Nanobody mutations against a bacterial DUF4286 family protein

Target, a bacterial DUF4286 family protein: MSTVYEVDLDLDAAIAEDYLAWLREHVAEILALPGFVDAQIQAVRDPAPASDRVRLCVSYRLDGPASLEAYLRDHAPRLRAQGMERFGGRFSASRRVMDILPR

Starting binder, a nanobody of 117 residues: QVQLQESGGGLVQAGGSLRLSCAASGSTFRIYSMGWYRQAPGKQRELVAVISSESTYYADSVKGRFTISRDNAKNTVYLQMDSLRPEDTAVYYCNAVVSGELFRRYWGQGTQVTVSS

Predicted complex (target, then binder):
Amino acid sequence: MSTVYEVDLDLDAAIAEDYLAWLREHVAEILALPGFVDAQIQAVRDPAPASDRVRLCVSYRLDGPASLEAYLRDHAPRLRAQGMERFGGRFSASRRVMDILPR
Amino acid sequence: QVQLQESGGGLVQAGGSLRLSCAASGSTFRIYSMGWYRQAPGKQRELVAVISSESTYYADSVKGRFTISRDNAKNTVYLQMDSLRPEDTAVYYCNAVVSGELFRRYWGQGTQVTVSS
Repeated sequence: MSTVYEVDLDLDAAIAEDYLAWLREHVAEILALPGFVDAQIQAVRDPAPASDRVRLCVSYRLDGPASLEAYLRDHAPRLRAQGMERFGGRFSASRRVMDILPR
Repeated sequence: QVQLQESGGGLVQAGGSLRLSCAASGSTFRIYSMGWYRQAPGKQRELVAVISSESTYYADSVKGRFTISRDNAKNTVYLQMDSLRPEDTAVYYCNAVVSGELFRRYWGQGTQVTVSS
């Protein structure tokens, strides 16, 4: 349980309700894949987004960086395409990968 | 908490068919996706199929032979396995993704499938 994959989403507020309903299903599909442990969807409160935007963060925890590399190779293209097909032009995403440090 | 119970495993000759079922029960959490993994002796557990409200996914090794489906009213997932081969012999595990404070995975106890030549 050493890897966090974080997806930062910037949404047009007009699609945010529909996007979030879809996102819950999408996150659950990803979490069913090898090496994923759990996930959380957070709404960004501070810094506050502009009034016409909604910012979300999805944090996925994986059992290690090898599982994330396999996900990016074997599954990510088709799963990223789902969002682009439904909502392309109305959202942007940025991503980062982090290791969980020992306590 | 969510409890998963698999059924439908057994012994079958190569070329035959089996249908696995997995019923979910427990707390008030919503089940968002369900799936099947398998583990053959001495091997890593591997993904077989996943179903969500939006899509299905199949591992290449089972495409065209296996079909995943679900009955949301019964919180039950099914795996129809056709054209079975000896290499499909494994313990099959049900998996569910459930939302609460966070999205979590739950696993069943497994059901044995044995395909004889």

The site centres on the target helix carrying R24, E25, A28, E29, L31 and A32, the loop from L33 to G35, and the strand from F36 to I41. Target H75, R78 and R86 add further helical surface. The binder meets this site with its three variable loops, CDR1 to CDR3, and part of its framework. Numbering is sequential along each chain and follows no antibody scheme.

All structures and effects on binding here are a computer model's best guesses, not measurements.

1. Binder R30 in CDR1 forms a salt bridge with target E25, and S52 in CDR2 grazes target E25 and E29. In CDR3, F103 lies against target R24, V27, A28, A39 and I41 and shares a backbone hydrogen bond with A39. If you try R30E/S52K/F103E, what outcome for binding do you anticipate? Prediction: A steep decline from the starting design. The variant cannot be placed reliably on the target. Glutamate probably suits neither the nonpolar patch under binder position 103 nor the acid facing position 30, but the mutations' effects cannot be separated.

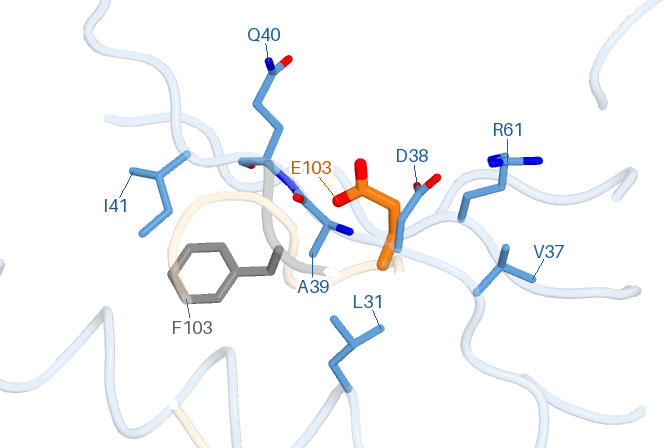
F103E overlaid on the earlier design's pose near target L31, A39 and I41, with the old side chain gray, the new one orange and target residues blue. Only one of the repeated predictions is pictured each time, with dashes for its possible hydrogen bonds; only those that persist from model to model count as bonds in the text.

2. Binder Y57 in CDR2 rests against target H75 and R78. Is the Y57D variant predicted to bind more strongly? Prediction: No, it appears to bind far more weakly than the starting design. No dependable arrangement of the complex emerges. Although aspartate could in principle pair with arginine, it probably lacks the reach and broad packing surface of the tyrosine ring.

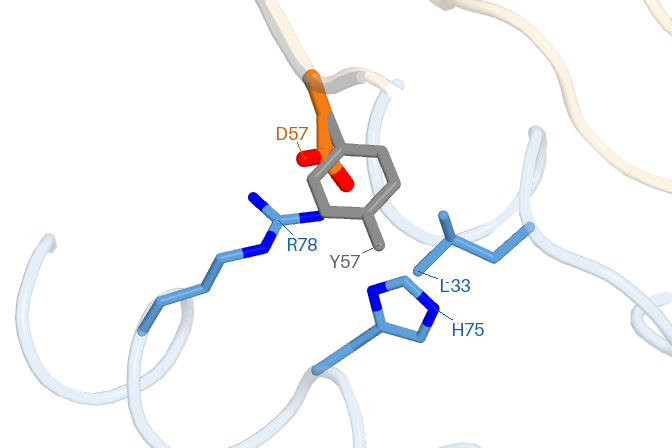
Y57D overlaid on the earlier design's pose, with target L33, H75 and R78.

3. Binder R105 in CDR3 hydrogen-bonds to the backbone of target L31, A32, L33 and F36, and leans on the first two. Would R105Y hurt the binder's grip? Prediction: Yes, it would greatly weaken binding relative to the starting design. The variant's position on the target is uncertain. Backbone carbonyls at the end of a helix favor a positive group with several hydrogen-bond donors, a role that neutral, bulky tyrosine probably cannot fill.

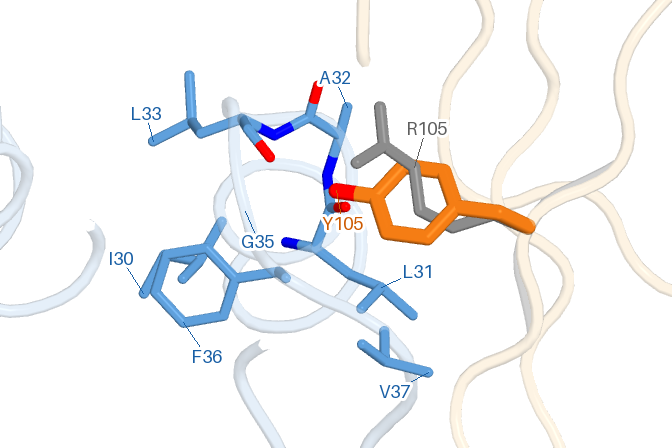
R105Y overlaid on the earlier design's pose, with target L31, A32, L33 and F36.

4. Binder Y57 contacts target H75 and R78, L102 in CDR3 lies across target D38 and Q40, and binder F103 sits between the target's helix and strand. What would you expect from Y57N/L102P/F103Y? Prediction: A large decline, so the starting design stays. No trustworthy contacts can be assigned. Losing the ring at binder position 57 may hurt, as in variant 2, and proline may distort the CDR3 backbone, but neither is tested alone.

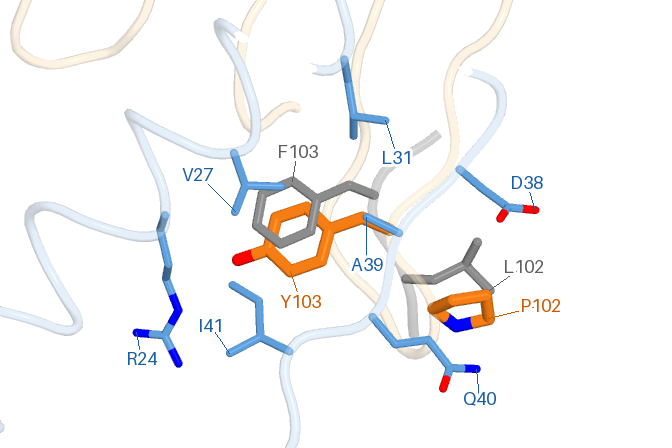
F103Y and L102P, with target R24, V27, D38, A39, Q40 and I41.

5. Binder S53 in CDR2 hydrogen-bonds to target E25, Y57 meets target H75 and R78, and binder R105 holds the end of the target helix. Is S53D/Y57K/R105Y predicted to bind more strongly? Prediction: No, it appears much weaker than the starting design. The complex has no clear geometry. R105Y is damaging by itself and could account for this, though like charges facing target E25 and R78 may add repulsion.

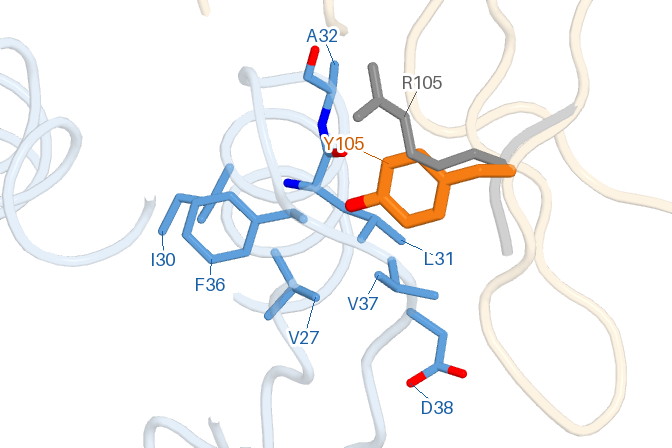
R105Y in this variant, overlaid on the earlier design's pose near target L31, A32 and F36.

6. Binder R104 in CDR3 only brushes target L31. Would R104A hurt the binder's grip? Prediction: Yes, it would weaken binding, and the starting design is kept. Alanine makes only glancing contact with target L31, V37 and D38. The contacts do not explain the loss, although the arginine's charge may be useful near acidic target D38.

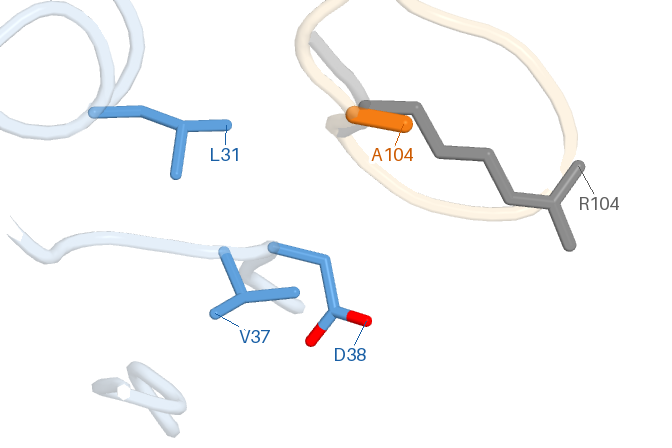
R104A, with target L31, V37 and D38.

7. Binder L102 rests on D38 and Q40 of the target strand. If you try L102R, what outcome do you anticipate? Prediction: An improvement, making this the best design so far. Binder R102 forms a salt bridge with target D38 and a hydrogen bond to target Q40, while still lying against Q40. Arginine probably suits this polar surface because it adds charge pairing and hydrogen bonding to the packing that leucine offers.

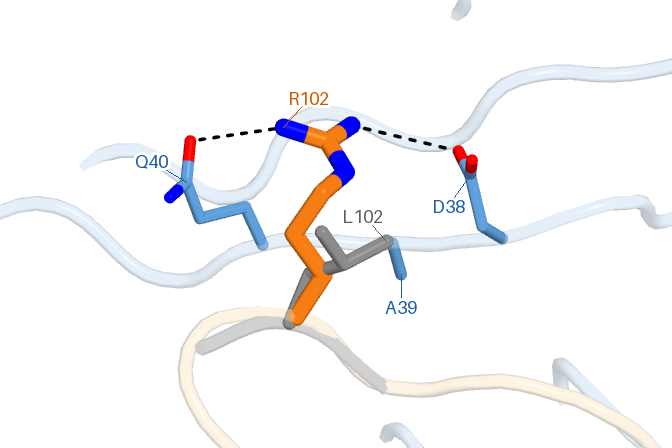
L102R, with target D38, A39 and Q40.

8. With L102R carried forward, binder S52 grazes target E29, nearby binder S55 hydrogen-bonds to it, and binder F103 covers the patch between helix and strand. Is S52M/S55D/F103R predicted to bind more strongly? Prediction: No, it appears far weaker than the best design so far. No convincing placement is found. A charge on the nonpolar patch and an acid facing target E29 are both plausible causes.

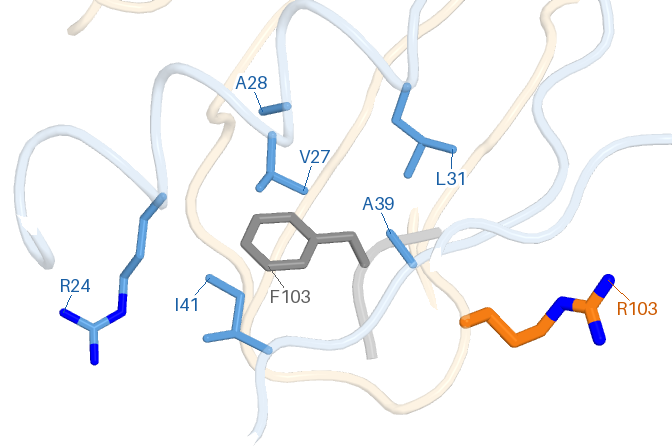
F103R overlaid on the earlier design's pose, with target R24, V27, A28, A39 and I41.

9. Binder S99 in CDR3 has no consistent contact with the target. Would S99E hurt the binder's grip? Prediction: No, binding should hold steady, and the mutation is not kept. Binder E99 gains a salt bridge with target R24, binder R104 gains one with target D38, and binder R102 now touches target A39. The cost of stripping water from these charges may offset their attraction.

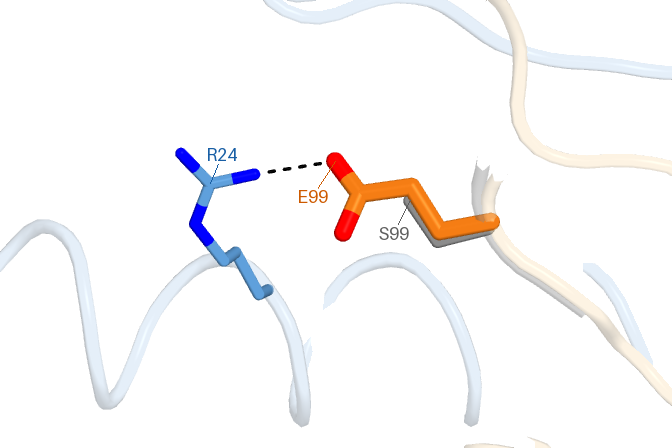
S99E, with target R24.

10. Binder Y32 in CDR1 lies along target R24, E25 and A28. What outcome would you expect from Y32K? Prediction: An improvement, so Y32K joins L102R in the best design so far. Binder K32 keeps the contact with target A28 and forms a salt bridge with target E25, while binder R30 loses its own bridge to that residue. Position 32 may simply be the better place from which to meet this acid.

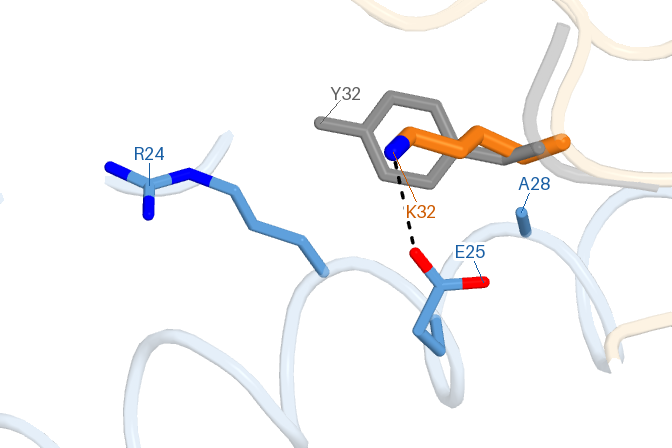
Y32K, with target R24, E25 and A28.

11. Binder R105 hydrogen-bonds to the backbone of target L31, A32, L33 and F36. Is R105K predicted to bind more strongly? Prediction: No, it appears comparable to the best design so far, and arginine stays. Lysine keeps the bonds to target L31, L33 and F36 and rests against A32. A flexible, positively charged donor seems to be what matters here.

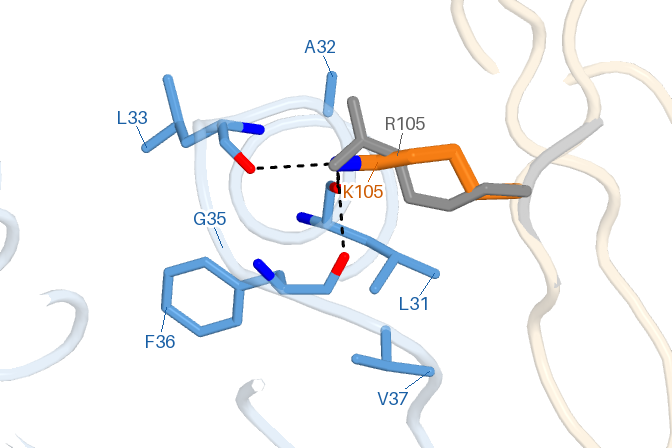
R105K, with target L31, A32, L33 and F36.

12. Besides bonding to the target backbone, binder R105 presses against target L31 and A32. Would R105P hurt the binder's grip? Prediction: Yes, binding would fall far below that of the best design so far. Proline retains only a contact with target L31. It has no hydrogen-bond donor, which probably explains much of the loss, and its ring may also constrain CDR3.

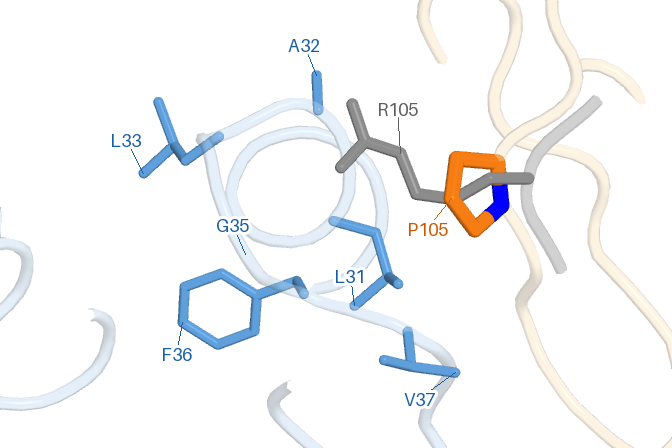
R105P, with target L31, A32, L33 and F36.

13. Binder K32 pairs with target E25, S52 skims target E29, and binder F103 spans the target's helix and strand. If you try K32Y/S52V/F103K, what do you anticipate? Prediction: A large decline from the best design so far. The binder shifts, and its K103 finds no lasting contact. Binder Y32 hydrogen-bonds to target E25 and binder V52 meets target A32 and L33, but binder S33 and Y37 lose their hydrogen bonds to the target backbone. Removing the phenyl ring may unseat the interface, although the variant also undoes the favorable Y32K.

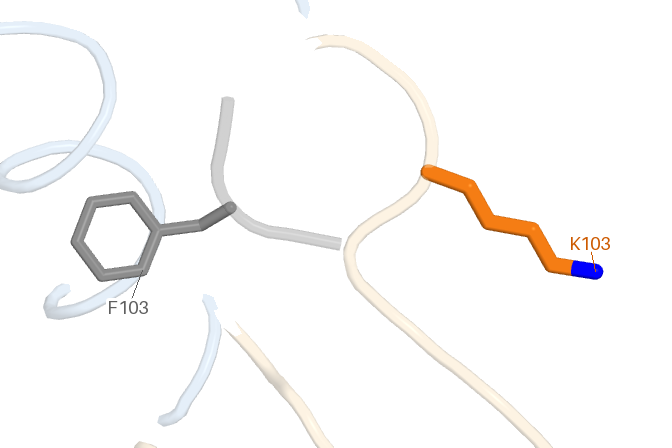
F103K, with the earlier binder overlaid on the variant's pose.

14. Binder S33 in CDR1 hydrogen-bonds to the backbone of target A28, binder S52 brushes target E29, and binder S99 has no regular partner. Is S33T/S52G/S99E predicted to bind more strongly? Prediction: Yes, it appears to, and all three mutations enter the best design so far. Binder T33 keeps the hydrogen bond and nestles against target A28 and A32, while binder E99 forms a salt bridge with target R24. Binder G52 makes no steady contact, and R102 loses some packing against target D38. Since S99E alone changes little in variant 9, threonine's methyl group or the room left by glycine may matter, but neither is isolated.

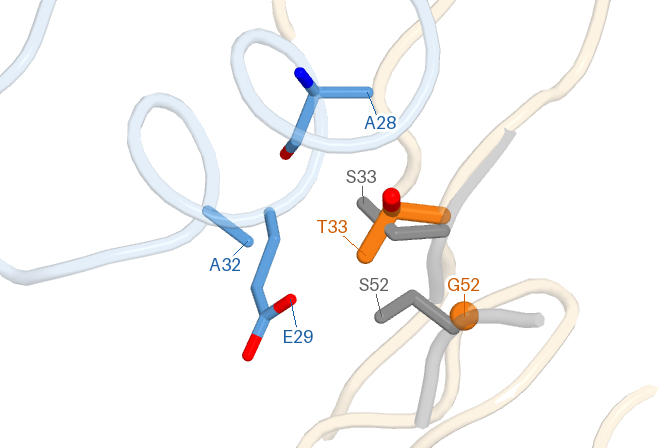
S33T and S52G, with target A28, E29 and A32.

15. Binder E54 in CDR2 forms a salt bridge with target R86, V97 in CDR3 covers target A28, L31 and A32, and binder F103 fills the adjoining patch. Would E54D/V97I/F103Y hurt the binder's grip? Prediction: Yes, it would weaken binding relative to the best design so far. The shorter D54 hardly reaches target R86, while binder I97 keeps valine's partners. Binder Y103 adds a hydrogen bond to the backbone of target R24 and touches target L31, against which binder R105 no longer packs. The lost salt bridge or crowding around target L31 may outweigh the additions.

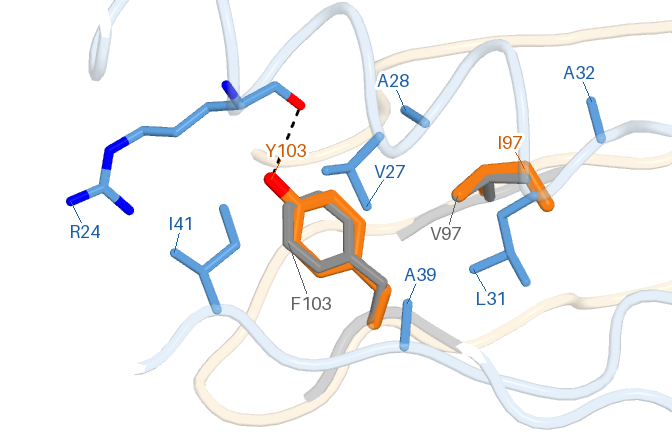
F103Y and V97I, with target R24, A28, L31, A32 and A39.

16. Binder E101 in CDR3 hydrogen-bonds through its backbone to target Q40. What would you expect from E101S? Prediction: Essentially no change, so the best design so far keeps glutamate. Serine makes the same bond, probably because a backbone contact depends little on the side chain.

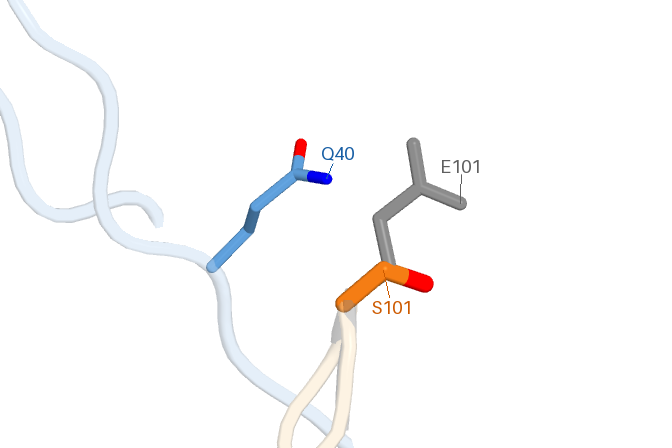
E101S, with target Q40.

17. With S33T/S52G/S99E in place, binder R105 still bonds to the backbone of target L31, A32, L33 and F36. Is R105K predicted to bind more strongly in this setting? Prediction: No, it again appears comparable and is not adopted. Lysine retains the bonds to target L31, L33 and F36, which seems sufficient. Binder T33 loses its hydrogen bond to target A28 and its contact with A32, touching target E29 instead.

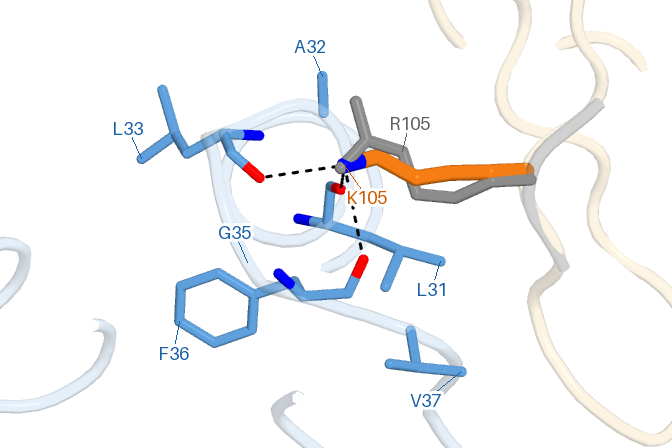
R105K in this setting, with target L31, A32, L33 and F36.

18. Binder E54 pairs with target R86, binder S55 hydrogen-bonds to target E29, and binder R105 caps the target helix. Would E54K/S55A/R105Y hurt the binder's grip? Prediction: Yes, it would bind much more weakly than the best design so far. Its placement is too uncertain to show contacts. R105Y could be enough to explain this, though lysine facing target R86 and the missing serine hydroxyl may contribute.

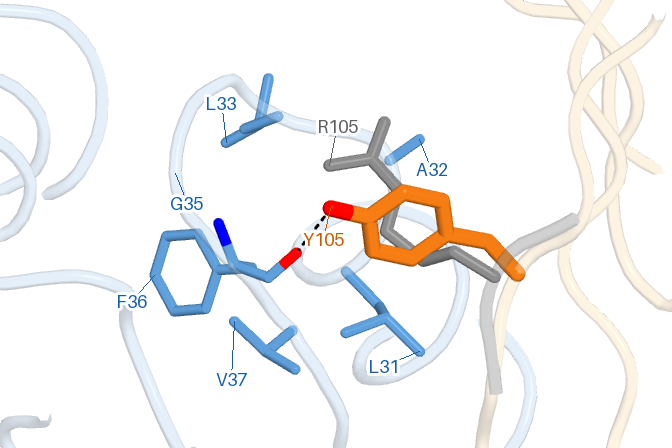
R105Y, with target L31, A32, L33 and F36.

19. Binder V97 lies on target A28, L31 and A32, binder R102 engages target D38 and Q40, and binder F103 sits between helix and strand. If you try V97K/R102W/F103A, what do you anticipate? Prediction: A sharp decline from the best design so far. No reliable complex emerges. Putting a charge on nonpolar surface, removing a salt-bridge partner and losing the phenyl ring could each do harm, and their shares are unknown.

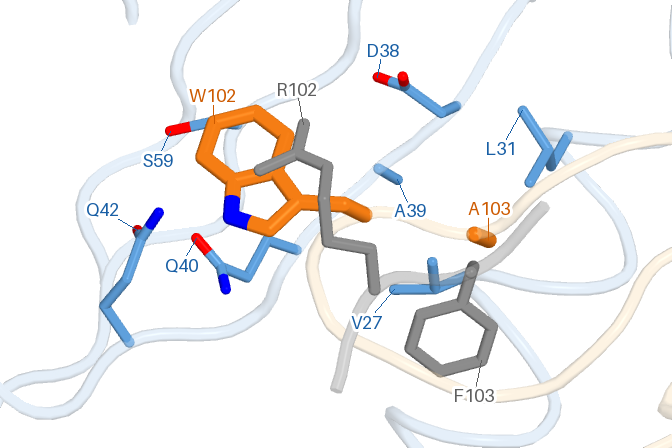
F103A and R102W overlaid on the earlier design's pose, with target V27, L31, D38, A39 and Q40.

The best design overall is variant 14, carrying Y32K/S33T/S52G/S99E/L102R. It is predicted to bind far better than the starting design, and its interface is modelled with confidence.

Final sequence: QVQLQESGGGLVQAGGSLRLSCAASGSTFRIKTMGWYRQAPGKQRELVAVIGSESTYYADSVKGRFTISRDNAKNTVYLQMDSLRPEDTAVYYCNAVVEGERFRRYWGQGTQVTVSS

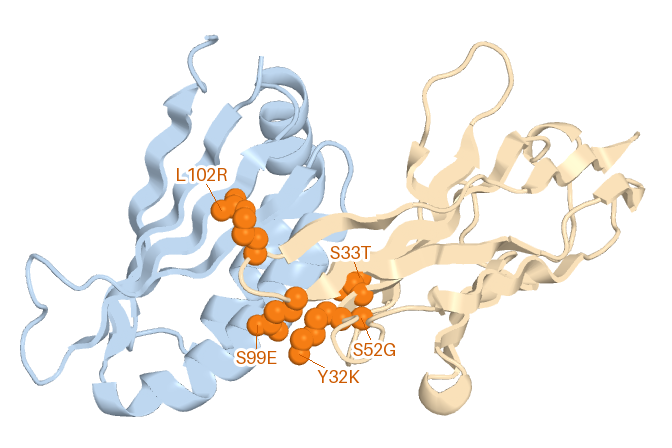
The whole final complex, with the target pale blue, the binder pale orange and side chains that differ from the start as orange spheres.

The predictions favor a binder that covers the target's nonpolar patch and satisfies the backbone at the end of its helix. Binder F103 and V97 supply the cover, although both are changed only alongside other mutations. Binder position 105 needs a positive donor, either arginine or lysine, and tyrosine at 57 suits target H75 and R78. Binder T33 and framework Y37 add hydrogen bonds to the target backbone.

Around this core, the predictions favor complementary charge, most clearly binder K32 facing target E25 and binder R102 facing target D38 and Q40. The best design also pairs binder E54 with target R86 and binder E99 with target R24, though S99E alone brings no predicted gain. Binder S53 and S55 offer hydroxyls to the helix's acids, R104 is worth keeping despite its scant contact, and position 101 tolerates serine.

The predictions argue against tyrosine or proline at binder position 105, aspartate at 57 and alanine at 104. On the less direct evidence of combined mutations, they also discourage charged or very small side chains at 103, and any charge set opposite a like charge on the target.